# Reading an antibody interface on a BrnT family toxin

A tyrosine stands out from one strand of the target, a bacterial BrnT family toxin, with a phenylalanine and isoleucines for neighbours. The site extends from this hydrophobic patch to a polar loop, and the binder is an antibody Fv that spans both.

Target sequence: MRIYELIWNNDRIEHIARHNVTINEVEEVCFGFSLILKAKSTGENPVYYVLGQTEAGKYLFCVVIQFQDGKGYPITARPMTDNERKRYQKWRK

Starting Fv: VH: QVQLVQSGAEVKKPGSSVKVSCKASGGTSKHVQFNWVRQAPGQGLEWMGGILAVIGVTNYAQKFQGRVTITADKSTSTAYMELSSLRSEDTAVYYCARRVLNEDPNFKPNDVWGQGTTVTVSS VL: QSVLTQPPSASGTPGQRVTISCSGSSSNKISDRINWYQQLPGTAPKLLIYDNDDRASGVPDRFSGSKSGTSASLAISGLQSEDEADYYCAARDDNTGEYVFGGGIKLTVL

A model of the two together, with the target as the first chain:
Amino acid sequence: MRIYELIWNNDRIEHIARHNVTINEVEEVCFGFSLILKAKSTGENPVYYVLGQTEAGKYLFCVVIQFQDGKGYPITARPMTDNERKRYQKWRK
Amino acid sequence: QVQLVQSGAEVKKPGSSVKVSCKASGGTSKHVQFNWVRQAPGQGLEWMGGILAVIGVTNYAQKFQGRVTITADKSTSTAYMELSSLRSEDTAVYYCARRVLNEDPNFKPNDVWGQGTTVTVSS
Amino acid sequence: QSVLTQPPSASGTPGQRVTISCSGSSSNKISDRINWYQQLPGTAPKLLIYDNDDRASGVPDRFSGSKSGTSASLAISGLQSEDEADYYCAARDDNTGEYVFGGGIKLTVL
């Protein structure tokens, strides 16, 4: 995943806030030590699932689309499901 | 479901520009990507570039960098591709394709394609 | 320089299984995710297979994809006359971020 910066708009900030998630928490996960999975797509712009913990210990599941210039767009971010958390914890070991 | 309708055929002189439109109807998704693919007579498919309409971010094929401009108008659900400094080898059918990006890991991607727009470049 | 190579043509008879190939160059960083498109004569392309082996919505299960190393295959079982078309593999070039189509292969149903 070659993403060095996230692009935010008000719609996405409001969307993740419905899950009690902040911009800072998404950036902690996306730029931290996280499990990165390439989502199913046609491949024109890669989409990644990023599973990680915030500094405060929240388990987040983030969906980010990659652009050519090292920018990413967060489509969503939410707490992990139980199955997602189990997968992340297994990977981390 | 979603349909893409492209603007009509065009005949252009070398050195001019063409702007092809692609209007989507029937869809309501916010995260829509449009791609432009051309096909010269008797030739294969060639990707030109694409745009994520909600934020206007583009990717271009290197071959067309500097000559192609892809834009989107969210209010009309329409994407545009403009190709400048036309040459005879730009004679082709120009297709748009639309993909919805979904946050659901179980979502199956499916492209919808326009009917194609024939652009003929001749003196 | 072609980054995705397909033979120019293939043929089969109704009811047969046909395999169509697509090869990446070892000198290019093509994504490990290959898509397949069908283009019937005089029509726009249609996505058949994405992510090497997943069928797009509405695609019959007689179409299947696979990948091994830099080589990908589209298999069509129970070949039908309406399967006569051009078939393209496609992938992202990880070096350039460009989307790349193979040269295409014309399938004739005899």

HC and LC mark residues of the binder's heavy and light chains, numbered sequentially along each chain rather than by an antibody scheme. Every structure and binding effect here is a prediction model's presumably sensible guess, and none has been measured. Each round makes replacements in the incumbent, the best design so far, and is judged against it.

## Round 1

HC H31 rests against target R12 and Y73 and hydrogen-bonds to Y73, while HC P105 lies on target Y49 and F61. What follows from HC H31→D together with HC P105→Q?

Result: By the model, binding is about as likely as before, and the incumbent stays. Neither new residue holds a steady contact, and the Fv sits in a different pose. The tie therefore says little about whether the original pose can spare these contacts.

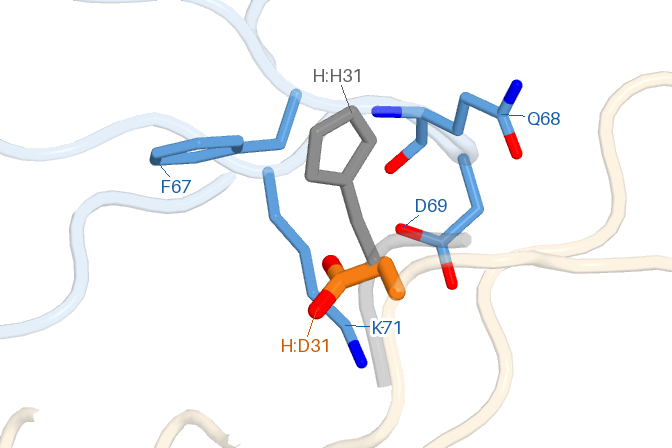
HC H31→D near target F67, Q68, D69 and K71, with the old binder laid onto the new pose, the old side chain gray, the new one orange and target residues blue. These views use one predicted model apiece and draw its polar contacts as dashes; the description keeps to bonds found in a majority of the models.

## Round 2

HC L101, in CDR-H3, touches target I65, and framework residue LC Y50 grazes target K40 and S41. How does the pair HC L101→W and LC Y50→F fare?

Result: The predicted chance of binding hardly moves, so neither is kept. The tryptophan reaches target V47, V63 and I75, and the phenylalanine leans on target K40. Contacts with target R12 and Y73 are lost elsewhere, which may offset the gains.

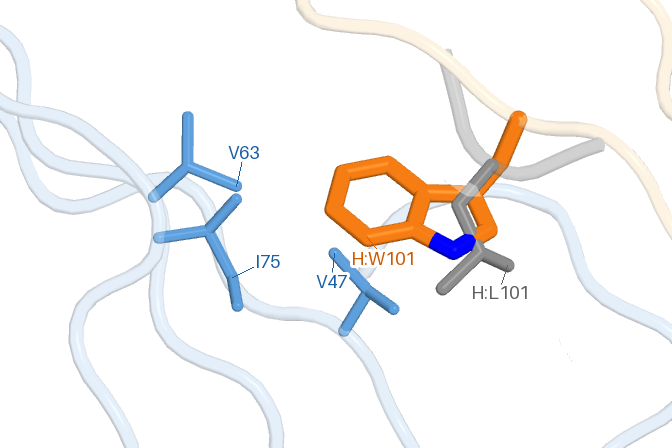
HC L101→W with target V47, V63 and I75, the old binder laid onto the new pose.

## Round 3

HC E103, in CDR-H3, lies against target T76. What does HC E103→N do?

Result: The variant is less likely to bind, by the model, and is set aside. It cannot be placed on the target with confidence, so there are no new contacts to read. Glutamate's longer reach or its negative charge may matter here.

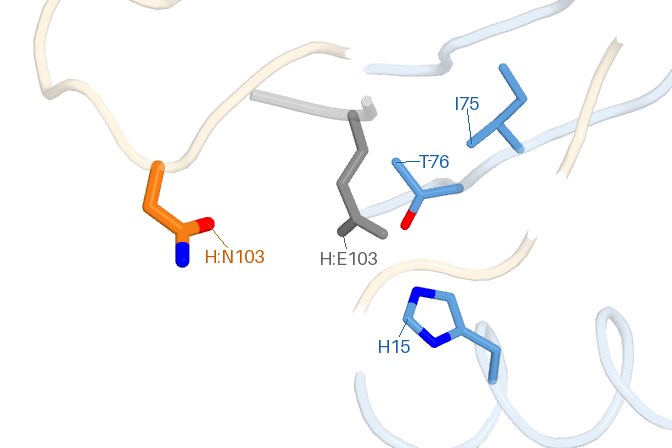
HC E103→N with target H15, I75 and T76, the variant laid onto the earlier design's pose.

## Round 4

In CDR-L2, LC D54 touches target K40 and forms a salt bridge with it. What is the effect of LC D54→W?

Result: The model rates the two about equally, and the aspartate stays. Tryptophan still lies against target K40, without the salt bridge. An aromatic ring along the lysine may make up for the lost charge pair, or that pair may contribute little.

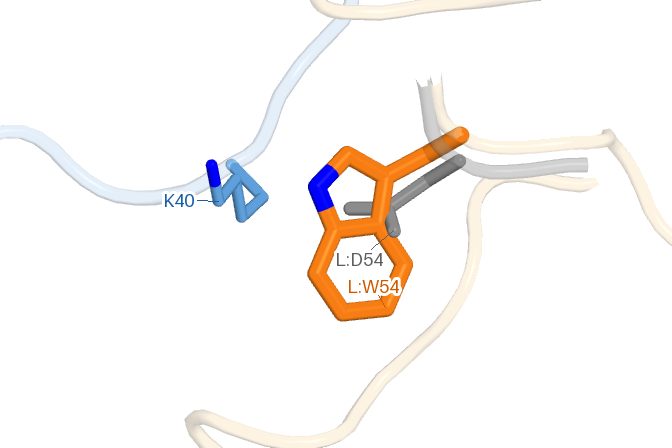
LC D54→W beside target K40.

## Round 5

LC G97, in CDR-L3, only brushes target E44 and Q68. What happens when LC G97→H gives it a side chain?

Result: Predicted binding is essentially unchanged, and the glycine is retained. Histidine settles against target Q68, while HC L101 gains target I75 and HC L52 loses target Y73. These shifts seem to amount to an even trade.

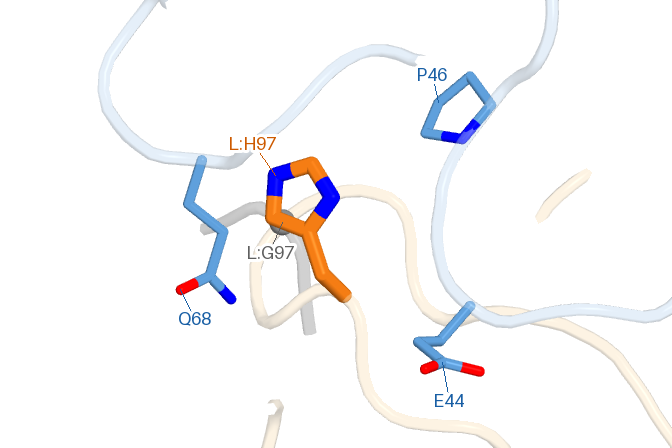
LC G97→H with target E44, P46 and Q68.

## Round 6

LC Y99, also in CDR-L3, hydrogen-bonds to the backbone of target T42 and covers target G43 and E44. How does LC Y99→P compare?

Result: Binding becomes less likely in the model, so the incumbent holds. No reliable pose emerges. Proline has neither the aromatic face nor the hydroxyl that tyrosine offers the target's loop, and it may also distort CDR-L3.

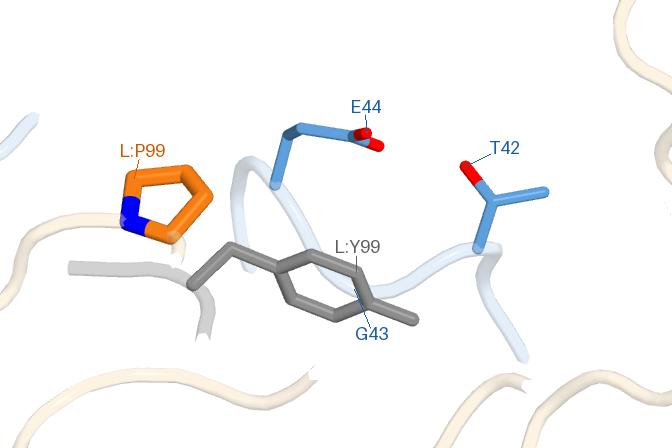
LC Y99→P with target T42, G43 and E44.

## Round 7

HC L101 contacts target I65, and HC D111, further along CDR-H3, scarcely reaches target T42. What comes of HC L101→W with HC D111→T?

Result: The pair is neither more nor less likely to bind, by the model, and is not carried forward. Tryptophan lies on target V47 and I65, while threonine remains at the fringe of target T42. As in round 2, extra bulk at HC 101 brings no evident benefit, though neither round tests it alone.

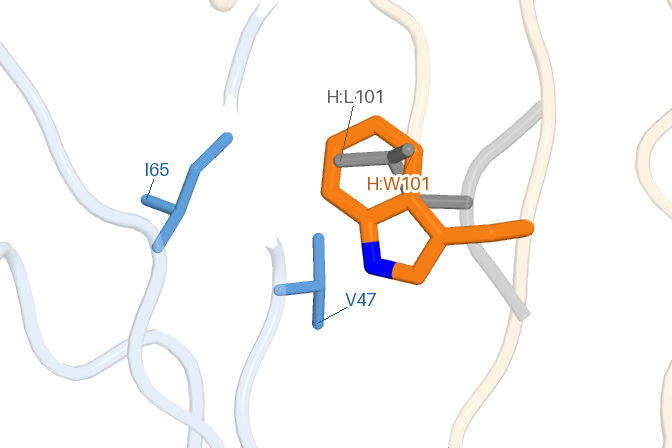
HC L101→W with target V47 and I65, the old binder laid onto the new pose.

## Round 8

LC D51, in CDR-L2, sits against target K40. Does the longer side chain of LC D51→E change anything?

Result: The prediction stays level, and LC D51 remains. Glutamate keeps the contact with target K40 and adds a hydrogen bond to the backbone of target S41. Such a bond may gain little when it displaces water and restrains a flexible side chain.

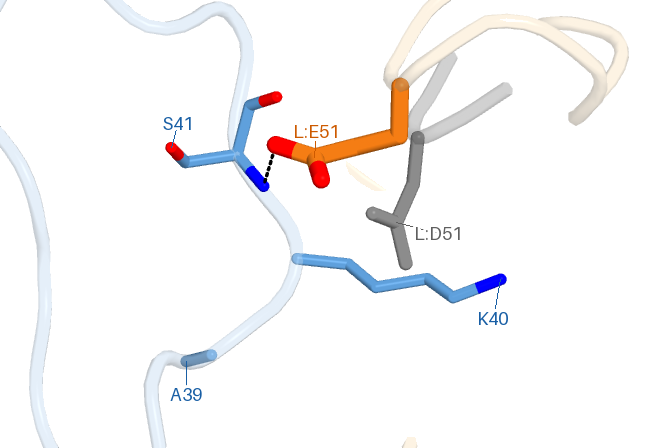
LC D51→E with target A39, K40 and S41.

## Round 9

LC R33, in CDR-L1, lies along target K38 and hydrogen-bonds to the backbone of target K38 and A39. What does LC R33→Q bring?

Result: This design is more likely to bind, by the model, and becomes the incumbent. Glutamine still touches target K38 and keeps the bond to A39. A plausible reason is that it preserves backbone recognition while removing a positive charge from beside the target's lysines.

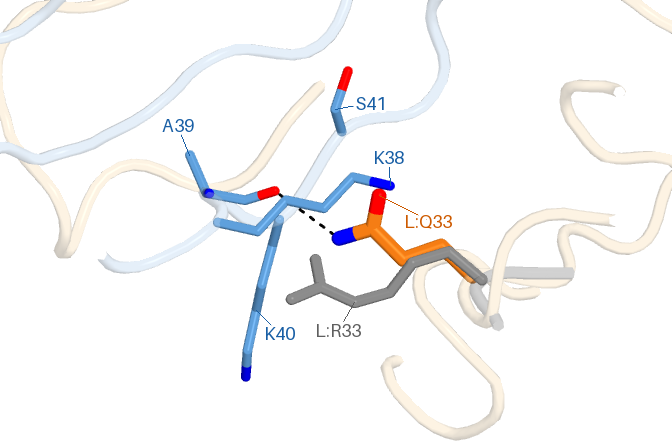
LC R33→Q with target K38, A39, K40 and S41.

## Round 10

In the incumbent, HC L52 of CDR-H2 meets target I65 and F67, and LC N35 of CDR-L1 meets target T42. How do HC L52→I and LC N35→W perform together?

Result: The model finds binding less likely, and both are dropped. Isoleucine keeps leucine's partners, while tryptophan spreads over target S41, T42 and G43. The large ring may crowd that loop, but the two replacements cannot be judged separately.

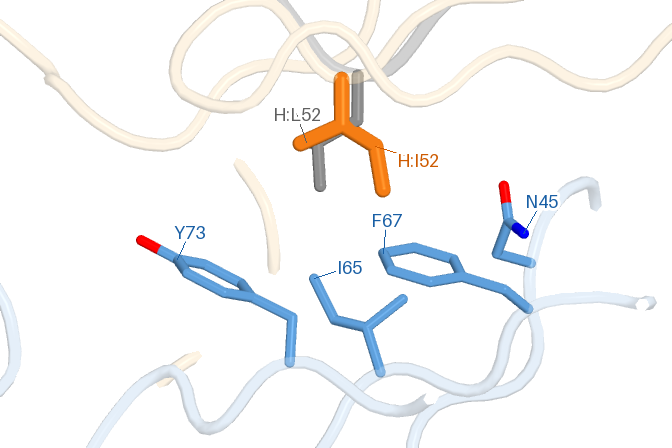
HC L52→I with target N45, I65, F67 and Y73.

## Round 11

HC H31, in CDR-H1, now touches target R12, Y73 and I75, with a hydrogen bond to Y73. Where does HC H31→N leave the design?

Result: It stands about where it did in the model, and the histidine stays. Asparagine keeps the bond to target Y73 but gives up the packing. Gains elsewhere, including a salt bridge from HC R99 to target E44, may compensate.

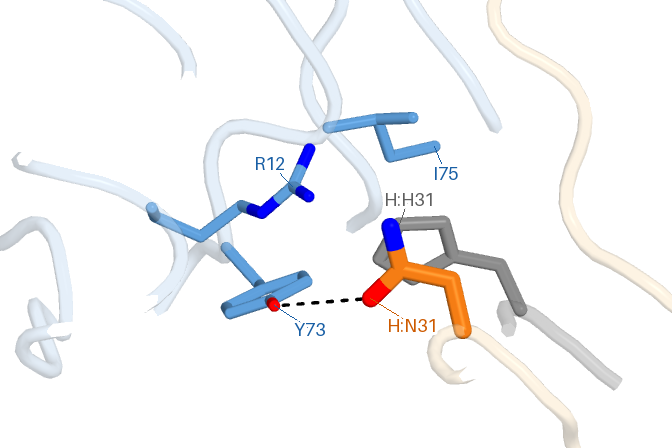
HC H31→N with target R12, Y73 and I75.

## Round 12

The backbone of LC G97 hydrogen-bonds to target Q68 in the incumbent. What follows from LC G97→K?

Result: The modelled likelihood of binding is much the same, so the lysine is not adopted. It finds no lasting partner on the target. With glycine, histidine and lysine all faring alike, this position appears permissive.

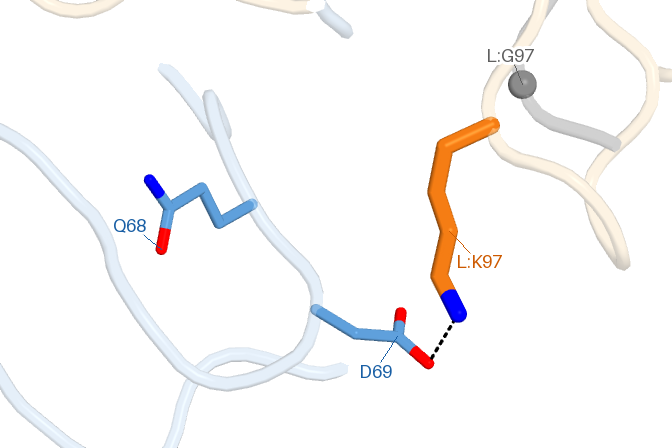
LC G97→K with target Q68 and D69.

## Round 13

LC S31, in CDR-L1, hydrogen-bonds to target K38. How does the design respond to LC S31→K?

Result: The model sees no real difference, and the serine is retained. The hydrogen bond disappears and no stable contact replaces it. That bond is probably worth little, and a flexible lysine may simply turn away from the target's like charge.

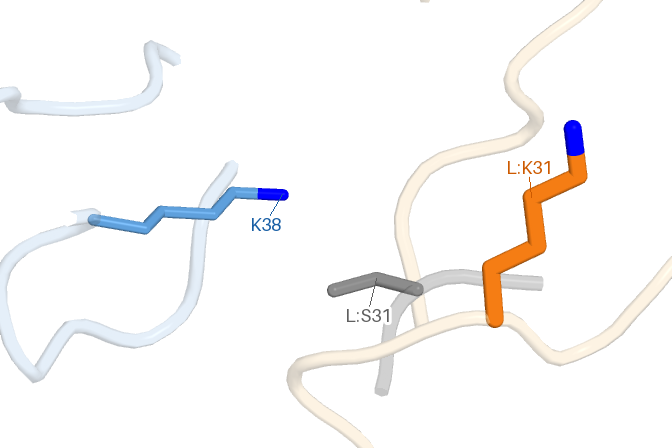
LC S31→K with target K38.

## Round 14

HC L101 currently rests on target I65 and I75. What is the effect of HC L101→Y?

Result: The variant is far more likely to bind, by the model, and takes over as the incumbent. Its ring lies on target V47 and I65, and it hydrogen-bonds to target N45, as HC N59 now does too. Tyrosine seems to suit this border between hydrophobic strands and polar loop, making a bond that neither leucine nor tryptophan shows.

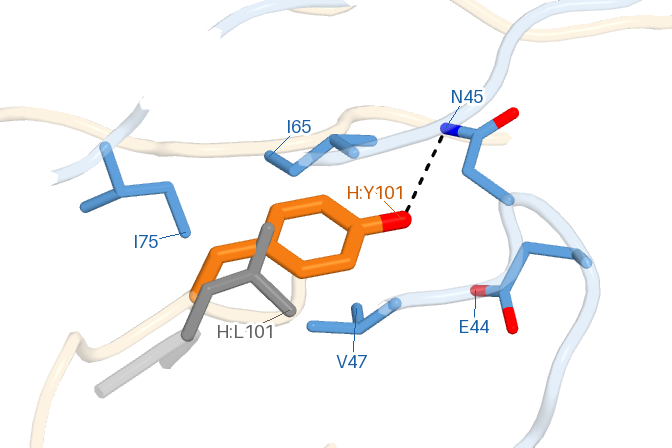
HC L101→Y with target E44, N45, V47, I65 and I75.

## Round 15

HC Y101 bonds to target N45 and covers target V47 and I65. What happens when HC Y101→F removes its hydroxyl?

Result: The predicted chance of binding falls, and the tyrosine stays. Phenylalanine touches the same residues but cannot hydrogen-bond to target N45, and HC N59 also loses its bond there. Since the ring contacts survive, the hydroxyl probably supplies part of tyrosine's advantage.

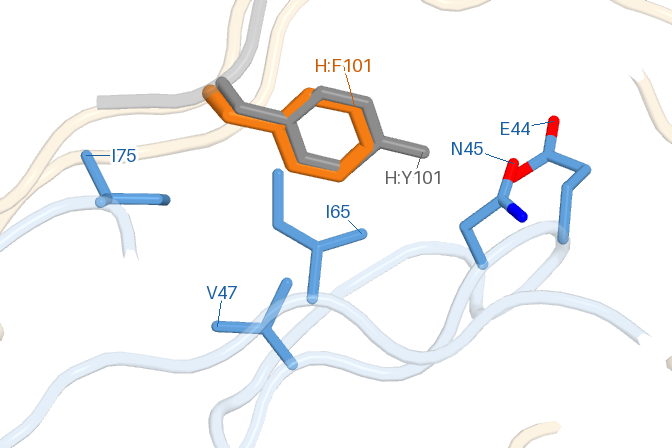
HC Y101→F with target E44, N45, V47, I65 and I75.

## Round 16

HC K30, in CDR-H1, forms a salt bridge with target D11 but lies near the positive target R12. HC D111 has no steady partner on the target. How does HC K30→S with HC D111→V fare?

Result: Together they make binding more likely, by the model, and both enter the incumbent. Serine makes no lasting contact, valine rests on target T42, and LC R92 and LC N95 gain hydrogen bonds to target Q68. Relief of charge repulsion, the new packing or both could be responsible, as neither replacement is tested alone.

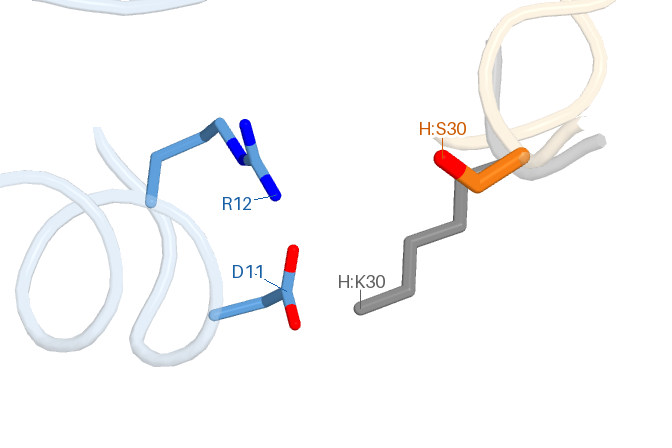
HC K30→S with target D11 and R12.

## Round 17

HC H31 lies against target R12 and Y73 and still hydrogen-bonds to Y73. What does HC H31→Y do?

Result: Binding is far less likely in the model, so the histidine remains. Tyrosine trades those contacts for target I75, and CDR-H2 changes partners, with HC L52 and HC I55 leaving target F67. The smaller asparagine is tolerated here, which suggests that the larger ring pushes the heavy chain out of register.

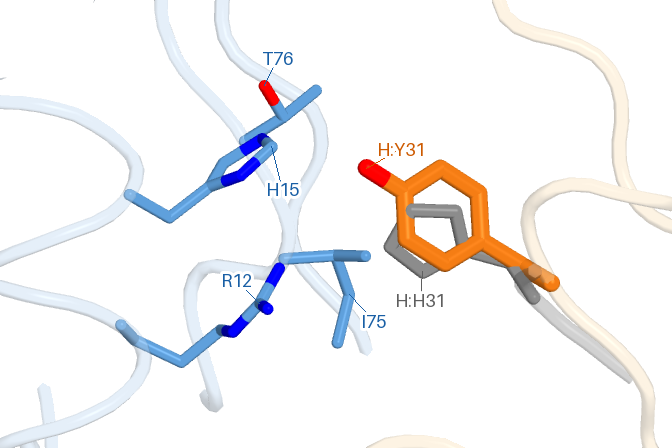
HC H31→Y with target R12, H15, I75 and T76, the old binder laid onto the new pose.

## Round 18

HC Q33, in CDR-H1, hydrogen-bonds to target E44 and N45, while HC Y101 bonds to target N45 and covers V47 and I65. What comes of HC Q33→H with HC Y101→L?

Result: The model makes this pair far less likely to bind, and the incumbent stands. Histidine bonds to target N45 but not E44, and leucine touches target I65 and I75 with no bond to N45. HC N35 also loses its bond to target E44. Round 14 suggests that losing tyrosine explains much of the drop, leaving histidine's share unknown.

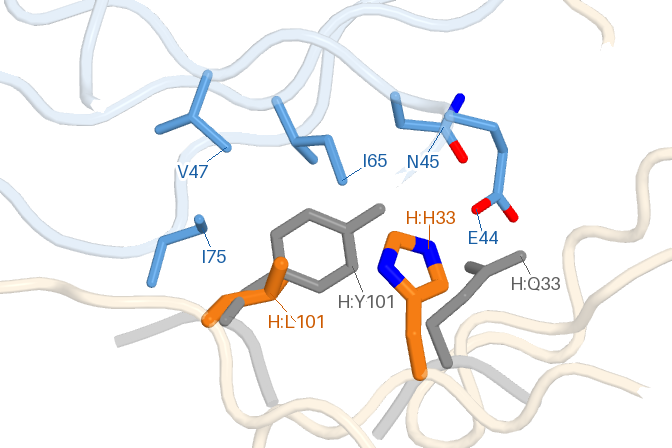
HC Y101→L and HC Q33→H with target E44, N45, V47, I65 and I75.

## What this target wants from a binder

The best design overall is the incumbent from round 16, which carries LC R33→Q, HC L101→Y, HC K30→S and HC D111→V. By the model, it is far more likely to bind than the starting Fv, and its interface is predicted with confidence.

Final Fv: VH: QVQLVQSGAEVKKPGSSVKVSCKASGGTSSHVQFNWVRQAPGQGLEWMGGILAVIGVTNYAQKFQGRVTITADKSTSTAYMELSSLRSEDTAVYYCARRVYNEDPNFKPNVVWGQGTTVTVSS VL: QSVLTQPPSASGTPGQRVTISCSGSSSNKISDQINWYQQLPGTAPKLLIYDNDDRASGVPDRFSGSKSGTSASLAISGLQSEDEADYYCAARDDNTGEYVFGGGIKLTVL

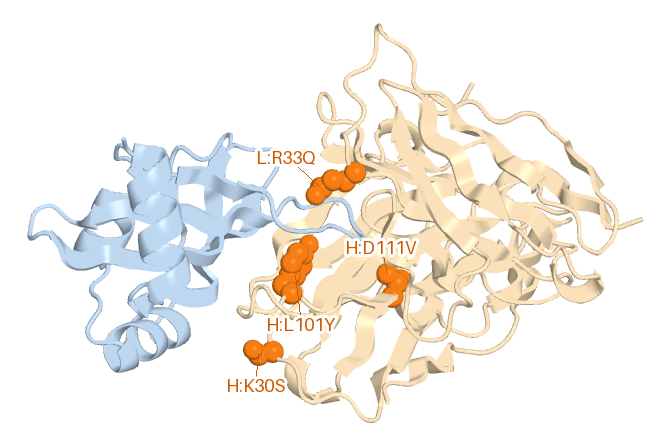
The whole final complex, with the target pale blue, the binder pale orange and the side chains that differ from the start as orange spheres.

The predictions most clearly favor tyrosine at HC 101, with a ring for target V47 and I65 and a hydroxyl for target N45. At LC 33, beside target K38, they prefer neutral glutamine to arginine. They also favor keeping LC Y99 over target G43 and E44, and HC E103 by target H15 and T76. Serine at HC 30 and valine at HC 111 are supported only as a pair.

Around these, the modelled interface uses aliphatic CDR-H2 side chains to cover target F67 and Y73, and HC Q33 and HC N35 to hydrogen-bond to the target's loop. HC 31 accommodates a modestly sized hydrogen-bonding partner for target Y73, either histidine or asparagine.

The predictions argue against tyrosine at HC 31, leucine or phenylalanine at HC 101, asparagine at HC 103, proline at LC 99, and the combination of HC L52→I with LC N35→W. The replacements tried at LC 31, 51, 54 and 97 make little predicted difference, so an added contact alone is no reason to expect tighter binding.